Client: The target is the transcriptional activator RfaH from Paracoccaceae, with this sequence: MRDIAKNQPLPKDWYILLCKPNQNQIAERHLARMPVEIFMPYHMVSVRVGGQFRLQRRPLFAGYFFVGGKACDMPWRRIRTTPGISQVLGSVTHGPSKVPREVVEGLVHRCDADGMLVSYQDLSVGDRIKIKSGPFAEFVSRVEKIGEDARIHALLDFMGAQRRVAVDAGHVTKLD

The starting minibinder is: QKEEYKEFKELLKDVIEMLEKNDKKLAKKLKKILQKKILTSSPEFVSLFFKLYIFVFIFLIKNQ

Computed backbone of the complex, before any changes:
């Protein structure tokens, strides 16, 4: 039933792998050598570092990966023995459980090429930023403070006077 | 935002009730809601909805 005018890739299926504690990086390195697609979404979390808050990149689902590929070509034996992987989510009787493709690929659409949910960047106090929206759009400023709620407090020069503004991290762009 | 967070809390109440009643349509209903919200919601809200969906998905698999 497929309409094939030329070579078209078959749809991939998505599955969930569970990692051993704190072994996401080890598992990811080994999985990257396999003929599978890996998706590990990240988001930014405000964390306290040295008495100040900063945005830090963290996995959206600590301890879980999405792995994709054609169901008949999945190297399950190799995956299950991968360092850092504790199990493939599924049942003994039915095998690995498929996550609906629409759900996983919808999240992929909201992420950049590195798996980060769009509109966040790594920011620290002192970074130069450009405001992307609102009354101060296109202004360049420096991060003065990062709040617990991931709000960015910056000082900008507007019409000869300094103004302190608070903006969402998704509404700024980090400059060099 | 704050309004999206309130919406998420109401959805969470509904999900807990459906889990308690062992409603077999829960995963399908959540999938439809997530598909609608992924395209129109802030990144923070997308992460909350997706976490809820994946939590339910994993819970249902482990409790088969």
């Amino acid at each position: 039933m497929r309409d094939i005018a030329k070579n078209q890739p078959l749809p991939k299926d998505w599955y969930i792998l569970l990692c051993k504690p704190n072994q996401n990086q080890i598992a990811e390195r080994h999985l990257a050598r396999m003929p599978v697609e890996i998706f590990m979404p990240y988001h930014m979390v405000s964390v306290r570092v040295g008495g100040q808050f900063r945005l830090q990149r963290r996995p959206l689902f600590a301890g879980y990966f999405f792995v994709g590929g054609k169901a008949c070509d999945m190297p399950w034996r190799r995956i299950r023995t991968t360092p850092g992987i504790s199990q493939v989510l599924g049942s003994v009787t039915h095998g690995p459980s498929k996550v609906p493709r629409e759900v996983v690929e919808g999240l992929v659409h909201r992420c950049d090429a590195d798996g980060m949910l769009v509109s966040y960047q790594d920011l620290s106090v002192g970074d130069r930023i450009k405001i992307k929206s609102g009354p101060f759009a296109e202004f360049v400023s420096r991060v003065e403070k990062i709040g617990e709620d991931a709000r960015i407090h910056a000082l900008l020069d507007f019409m000869g006077a300094q103004r302190r503004v608070a903006v969402d991290a998704g509404h700024v762009t980090k400059l060099d | 935002q704050k309004e999206e967070y309130k919406e998420f809390k109401e959805l969470l109440k509904d999900v807990i009730e459906m889990l308690e009643k062992n409603d077999k349509k829960l995963a399908k209903k959540l999938k439809k809601i997530l598909q609608k919200k992924i395209l129109t919601s802030s990144p923070e809200f997308v992460s909350l909805f997706f976490k809820l969906y994946i939590f339910v998905f994993i819970f249902l698999i482990k409790n088969q």

Consultant: All the structures and binding effects here are inferred by computation, not observed in experiments.

Client: What does Phe57Met do to the starting binder?

Consultant: It is predicted to be damaging. Phe57, in the binder's third helix, rests against target Ile16, Leu89 and Val99, and with methionine the model cannot place the binder reliably. In this parent, the broad ring may fill that hydrophobic patch better than a flexible chain.

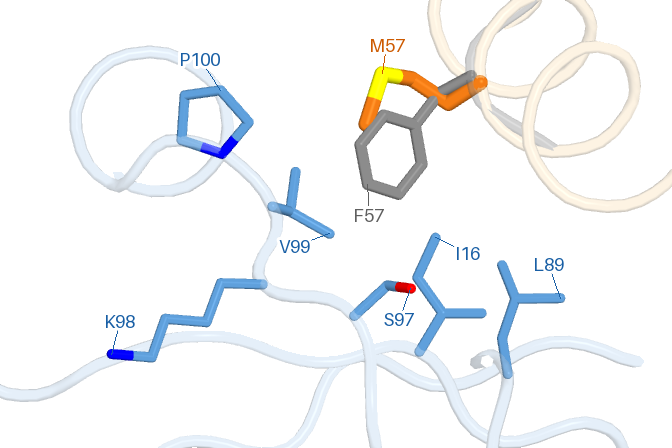
Phe57Met laid onto the parent's pose near target Ile16, Leu89 and Val99, with the old side chain gray, the new one orange and target residues blue. Only one of the repeated predictions is pictured each time, with dashes for its possible hydrogen bonds; the text counts only contacts that most of the models share.

Client: What about Gln35Ile together with Ile61Ala?

Consultant: The variant is a better predicted binder and becomes the parent. In the second helix, Gln35 only grazes target Glu102, whereas isoleucine packs against it. In the third, Ile61 lies on target Leu89, Gly90 and Ser97, while alanine just brushes Ser91 and Ser97. Binder Phe57 gains target Ser97 and Lys98, perhaps because a smaller neighbor lets the helix settle closer. The two mutations' contributions cannot be separated.

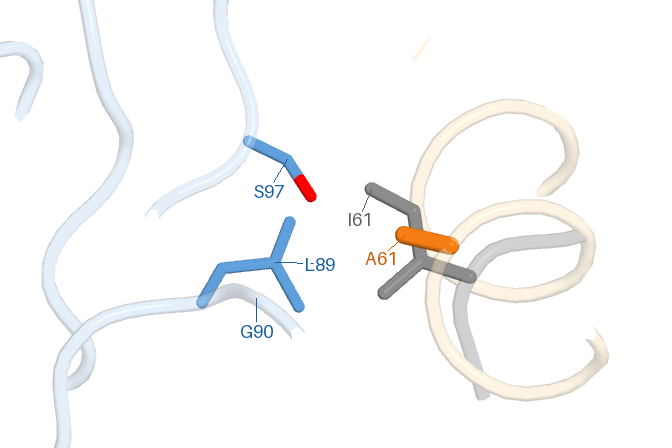
Ile61Ala beside target Leu89, Gly90 and Ser97.

Client: How does Pro43Ile fare?

Consultant: It is predicted to bind worse. Pro43 sits at the start of the third helix against target Leu117 and Ser119, and the variant has no dependable binding mode. Isoleucine is also nonpolar, so the loss may be proline's compact shape or its help in starting a helix.

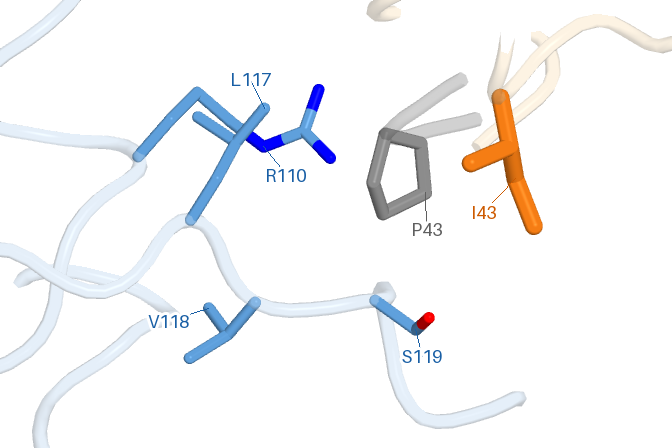
Pro43Ile laid onto the parent's pose near target Arg110, Leu117 and Ser119.

Client: And Thr40Met, Ser41Trp and Phe50Met together?

Consultant: By the model, that variant is less likely to bind, and its placement is uncertain. In the parent, Thr40 has no consistent partner, loop residue Ser41 makes a backbone hydrogen bond to target Arg110, and Phe50 in the third helix lies on target Val103 and Leu107. Tryptophan could crowd the loop, or the ring at 50 could be missed, but no single mutation can be blamed.

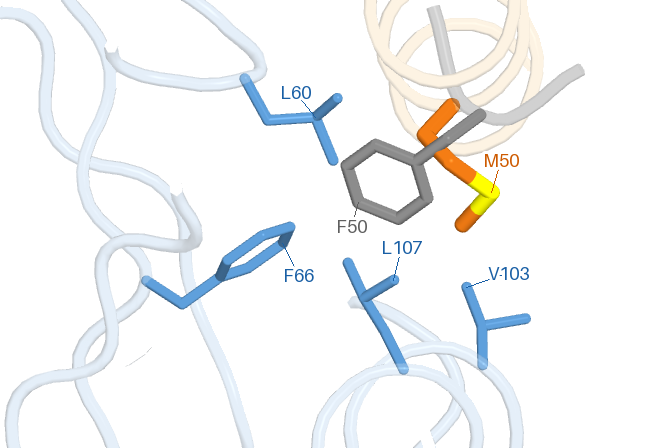
Phe50Met laid onto the parent's pose near target Phe66, Val103 and Leu107.

Client: What happens with Lys62Glu?

Consultant: The charge reversal is predicted to be damaging, and no reliable complex emerges. Lys62, late in the third helix, has no lasting contact with the target, so contacts do not explain this result.

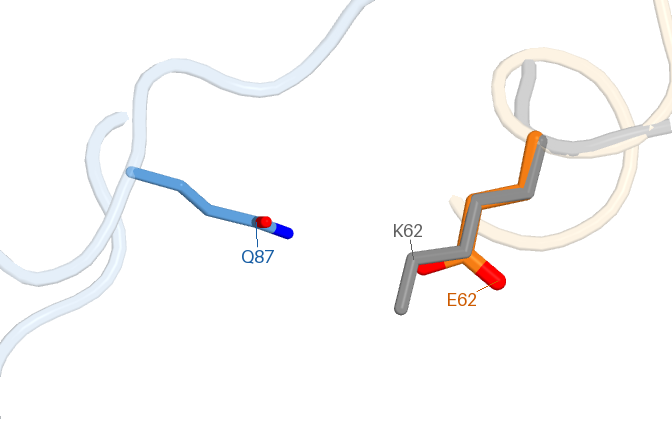
Lys62Glu with target Gln87.

Client: What does Leu39Tyr do?

Consultant: It is predicted to be tolerated, with essentially no change, and the parent stays. Leu39, near the end of the second helix, packs against target Glu148, Asp149 and Ala150. Tyrosine only skims target Gly106, His109 and Ala150, suggesting that the leucine's packing is not essential in this pose.

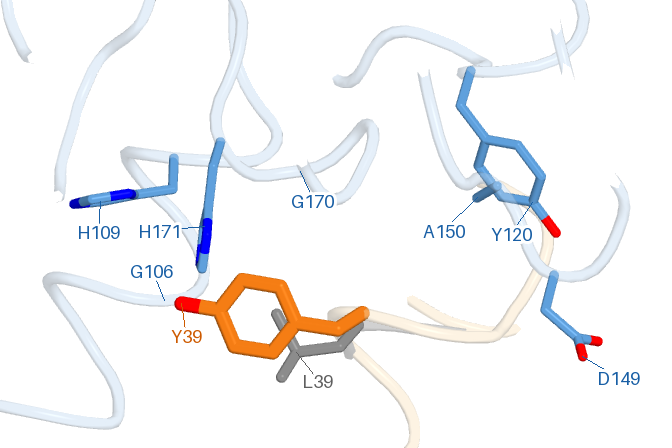
Leu39Tyr near target Gly106, His109, Asp149 and Ala150.

Client: What about Phe57Met in the current parent?

Consultant: This time it is predicted to be advantageous, and it is carried forward. Phe57 lies against target Ile16, Leu89, Ser97, Lys98 and Val99, whereas methionine only brushes Leu89, Ser97 and Lys98, and the binder shifts. Binder Ile38 trades target Gly106 for Leu107, and binder Leu39 gains target Val103 and Gly106. Binder Lys31 loses target Val103 and its salt bridge to Glu102.

The benefit may come from reseating the second helix on a nonpolar surface. This parent differs from the start only by Ile35 and Ala61, so the effect of Phe57Met appears to depend on one or both.

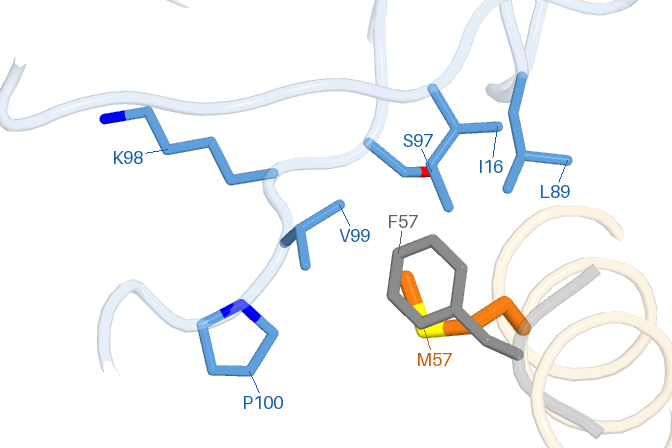
Phe57Met among target Ile16, Leu89, Ser97, Lys98 and Val99.

Client: How does Ser47Ile do?

Consultant: It makes a poorer predicted binder. Ser47, in the third helix, touches target Leu60 and Phe61, but isoleucine keeps only Leu60. Binder Val46 also loses target Leu60 and Leu117. In this parent, the added bulk may hold that turn of the helix away from the surface.

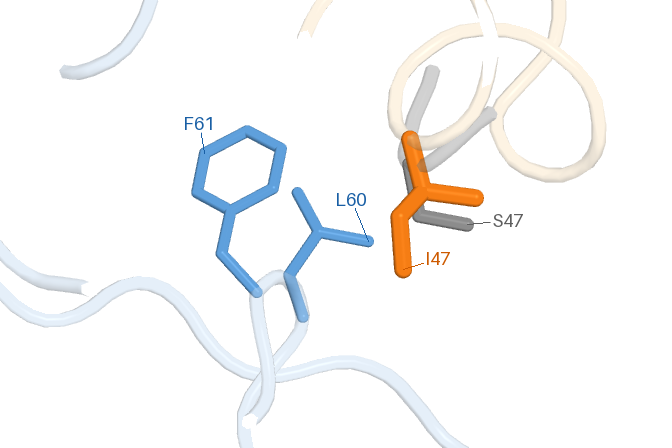
Ser47Ile beside target Leu60 and Phe61.

Client: And Ile35Met, Ile38Val and Leu39Ile together?

Consultant: They are predicted to be severely damaging, leaving no trustworthy pose. In the parent's second helix, Ile35 meets target Val103, Ile38 meets Leu107, and Leu39 meets Val103 and Gly106. The backbones of 38 and 39 also hydrogen-bond to target Arg110. All three replacements are hydrophobic, which suggests that shape matters along this face, though the responsible mutation is unknown.

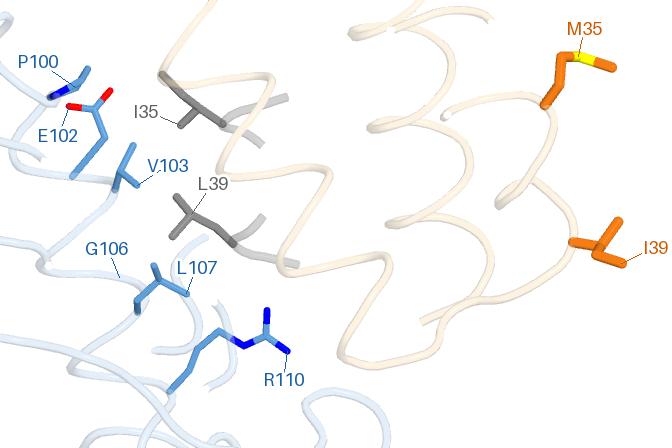
Leu39Ile and Ile35Met laid onto the parent's pose near target Val103, Gly106, Leu107 and Arg110.

Client: What of Ile35Ala, Thr40Glu and Ala61Leu?

Consultant: That combination is predicted to bind far worse, and the model finds no settled arrangement. In the parent, Ile35 covers target Val103, Thr40 grazes target Arg110 and Tyr120, and Ala61 sits against target Gly90. Lost packing at 35, a new charge at 40 or crowding at 61 could each contribute.

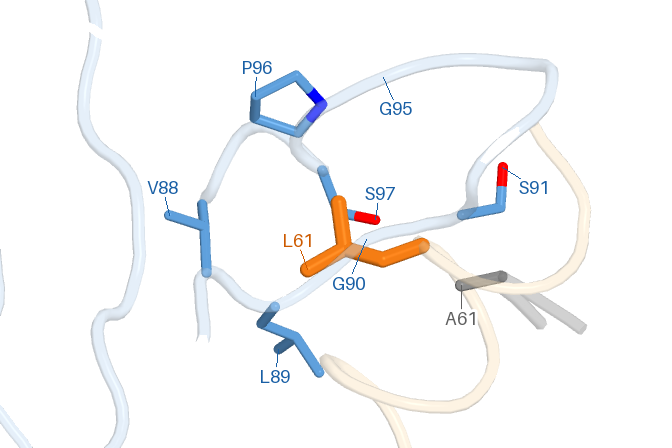
Ala61Leu laid onto the parent's pose near target Leu89, Gly90, Ser91 and Ser97.

Client: What does Ser47Val give?

Consultant: A variant less likely to bind, by the model. Like isoleucine, valine keeps target Leu60 but gives up the serine's contact with Phe61. Binder Val46 again loses target Leu60, and binder Gln64 loses a hydrogen bond to target His94. Even a small branched side chain seems awkward here in this parent.

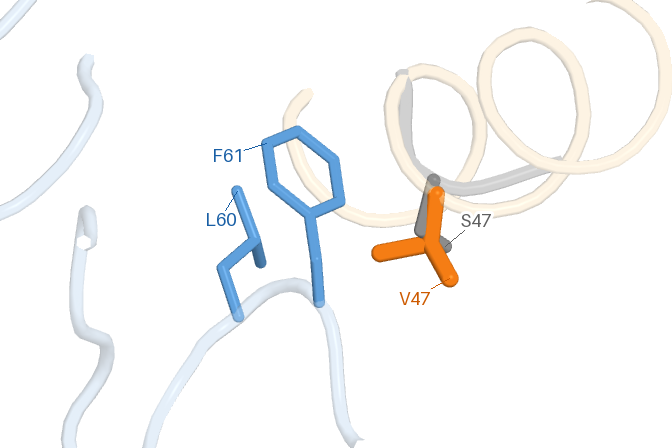
Ser47Val beside target Leu60 and Phe61.

Client: How about Tyr53Phe?

Consultant: It is predicted to bind better and becomes the parent. Tyr53, in the third helix, lightly touches target Val99, Pro100 and Val103, and phenylalanine lightly touches the last two. Dropping a hydroxyl may suit these nonpolar neighbors, but the contacts do not show why the variant improves. Indeed, binder Leu39 loses target Val103 and its hydrogen bond to Arg110, and binder Phe50 loses target Ile16.

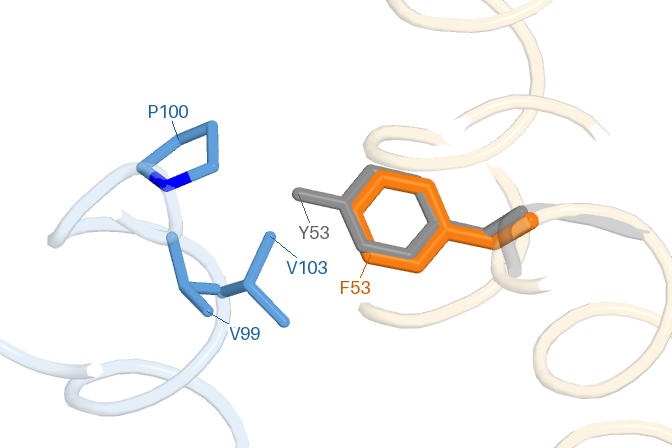
Tyr53Phe near target Val99, Pro100 and Val103.

Client: And Phe50Glu with Phe53Val?

Consultant: The result is a much poorer predicted binder, with no convincing placement. Phe50 now nestles among target Phe61, Tyr64 and Phe66, while Phe53 only skims target Pro100 and Val103. Burying a charge in that aromatic cluster is the likelier problem, although the pair does not isolate it.

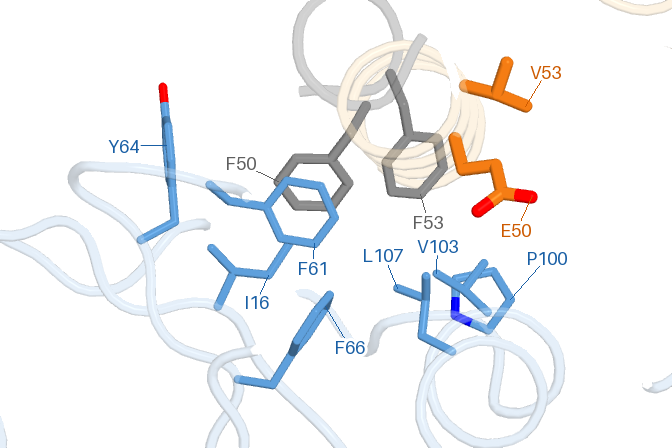
Phe50Glu and Phe53Val laid onto the parent's pose near target Phe61, Tyr64, Phe66, Pro100 and Val103.

Client: What does Val46Thr do?

Consultant: The model makes it more likely to bind, so it is kept. Val46, in the third helix, packs against target Phe61 and Leu117. Threonine has a similar shape, retains Phe61 and adds a hydrogen bond to target Arg110, which plausibly suits a spot where nonpolar surface meets a charged group.

Binder Ser47 also swaps packing on target Leu60 for a hydrogen bond to its backbone. Binder Leu39 gains target Leu107 and binder Phe50 regains target Ile16, while binder Pro43 loses target Ser119.

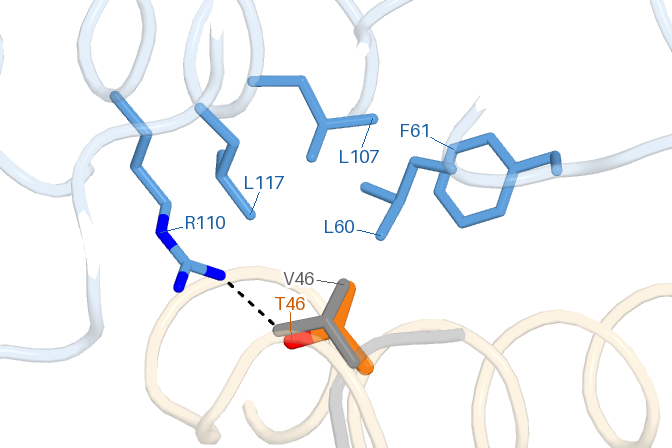
Val46Thr among target Phe61, Arg110 and Leu117.

Client: What about Thr40Ile?

Consultant: It is predicted to be highly damaging, and the binder's position becomes uncertain. Thr40, at the end of the second helix, now makes a backbone hydrogen bond to target Tyr120. Isoleucine has the same backbone groups, so any effect on that bond would be indirect, perhaps through extra bulk or the missing hydroxyl altering the turn.

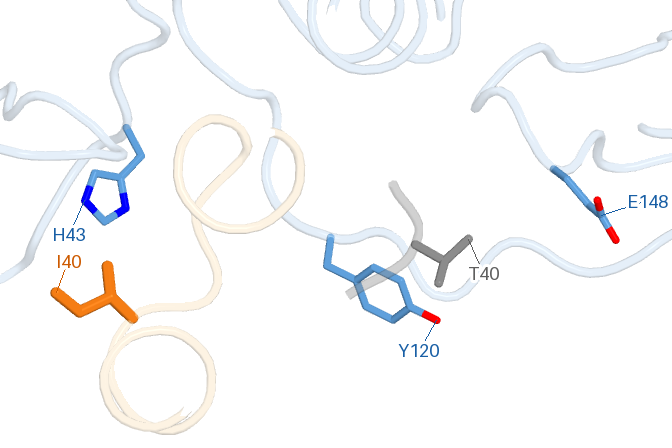
Thr40Ile laid onto the parent's pose near target His43, Tyr120 and Glu148.

Client: And Ile35Gln?

Consultant: Restoring the starting residue gives a far poorer predicted binder that the model cannot dock with confidence. Ile35 now packs against target Pro100, Glu102 and Val103. A polar amide probably suits this largely nonpolar contact badly, even though the starting design accommodated it.

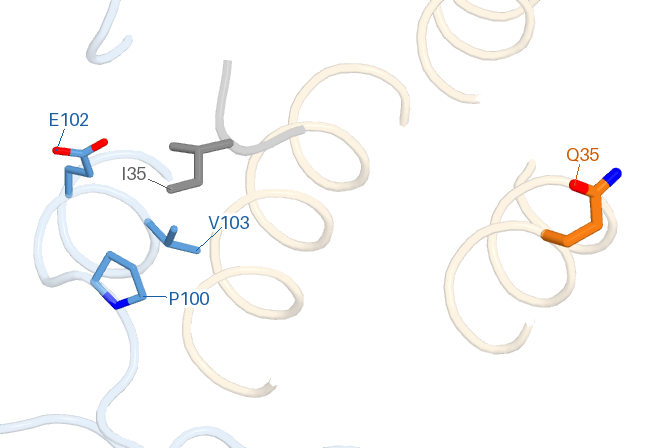
Ile35Gln laid onto the parent's pose near target Pro100, Glu102 and Val103.

Client: How does Ile35Met compare with the parent?

Consultant: It is predicted to bind worse. Methionine reaches the same target residues as isoleucine: Pro100, Glu102 and Val103. Binder Leu39 gains target Val103 and binder Pro43 gains target Ser119, but binder Ile54 loses target Leu89. These contacts offer no clear explanation, though the stiffer, branched isoleucine may fit more snugly.

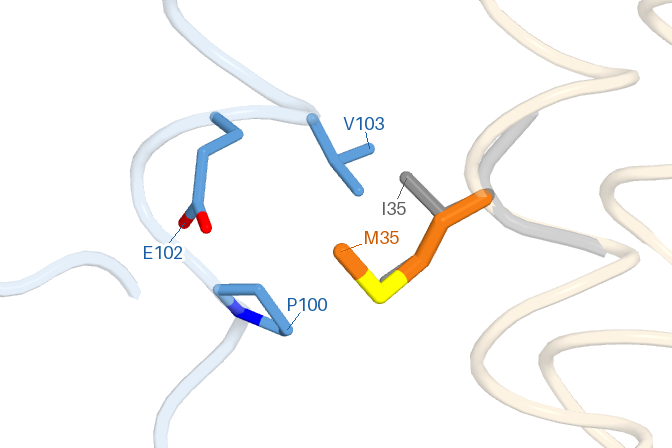
Ile35Met against target Pro100, Glu102 and Val103.

Client: What about Lys31Leu, Ser47Ile and Ile58Lys together?

Consultant: The set is predicted to be advantageous, and all three are carried forward. In the second helix, Lys31 packs against target Pro100, which leucine only grazes. Ile47 replaces the serine's hydrogen bond to target Leu60 with packing on that residue. In the third helix, Lys58 keeps the isoleucine's contact with target Leu89, presumably through its hydrocarbon stem.

Elsewhere, binder Ile38 gains target Val103, Thr40 gains target Glu148 and Met57 gains target Val99, while Phe50 loses target Ile16. Ser47Ile alone was unfavorable in an earlier parent, so either the changed surroundings suit it or the other mutations outweigh its cost.

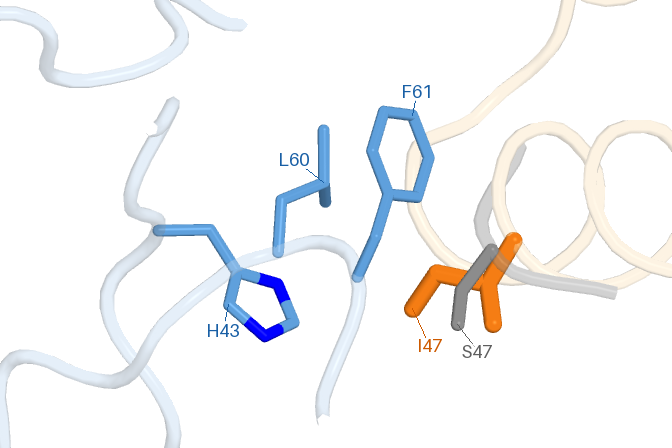
Ser47Ile near target His43, Leu60 and Phe61.

Client: What does Phe50Ser do?

Consultant: By the model, it is far less likely to bind. Phe50 contacts target Phe61, Tyr64 and Phe66, and serine reaches only Phe61. The binder picks up target His43, Val103 and Phe61 through Ile47, Phe53 and Ile54 respectively, but Thr40 loses target Glu148, Thr46 loses target Phe61 and Ile54 loses target Leu89. This single mutation supports the inference that the ring anchors the helix in the aromatic cluster.

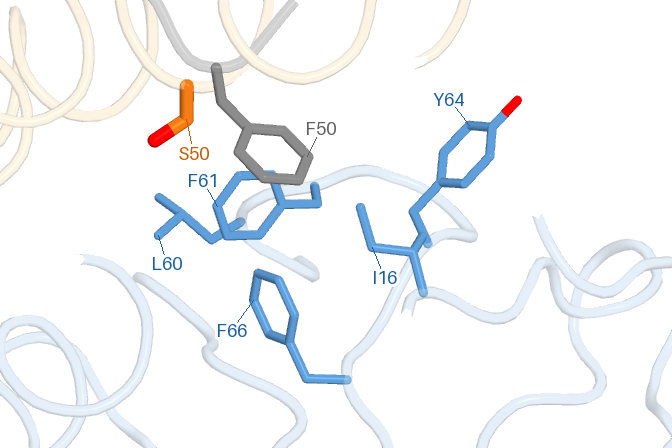
Phe50Ser among target Phe61, Tyr64 and Phe66.

Client: Which design comes out best overall?

Consultant: The one carrying Lys31Leu, Gln35Ile, Val46Thr, Ser47Ile, Tyr53Phe, Phe57Met, Ile58Lys and Ile61Ala. It is a far better predicted binder than the start, with a confidently modelled interface. Its sequence is: QKEEYKEFKELLKDVIEMLEKNDKKLAKKLLKILIKKILTSSPEFTILFFKLFIFVMKFLAKNQ

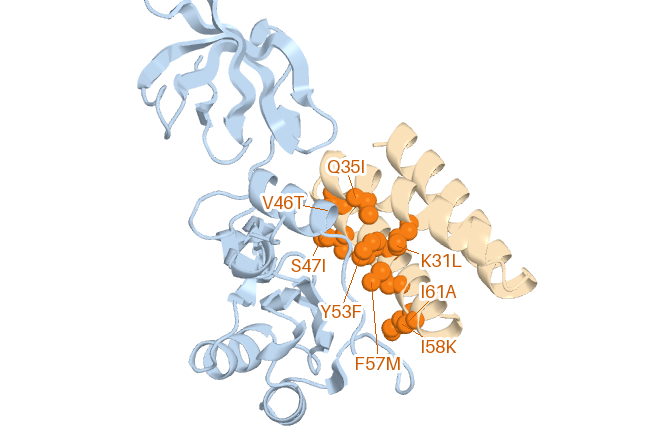
The final complex, with the target pale blue, the binder pale orange and side chains that differ from the start as orange spheres.

Client: So what does this target want from a binder?

Consultant: The predictions favor two helices presenting well-fitted, mostly hydrophobic faces. On the third helix, Phe50 fills the target's Phe61, Tyr64 and Phe66 cluster, with Ile54 alongside on target Ile16, Tyr64 and Leu89. Phenylalanine is preferred to tyrosine at 53, and methionine suits 57 once Ile35 and Ala61 are present. On the second helix, Ile35, Ile38 and Leu39 cover the target's stretch from Pro100 to Leu107, with isoleucine preferred at 35.

Between those faces, the predictions favor hydrogen bonds: target Arg110 pairs with binder Thr46 and the backbones of Ile38 and Ser41, and target Tyr120 with the backbone of Thr40. Pro43, against target Leu117, is worth keeping.

They disfavor a small polar residue at 50, glutamine or methionine at 35 in the later pose, isoleucine at 40 or 43, and glutamate at 62. Positions 47 and 57 appear to depend on the rest of the binder, so mutations there are best judged afresh in each parent.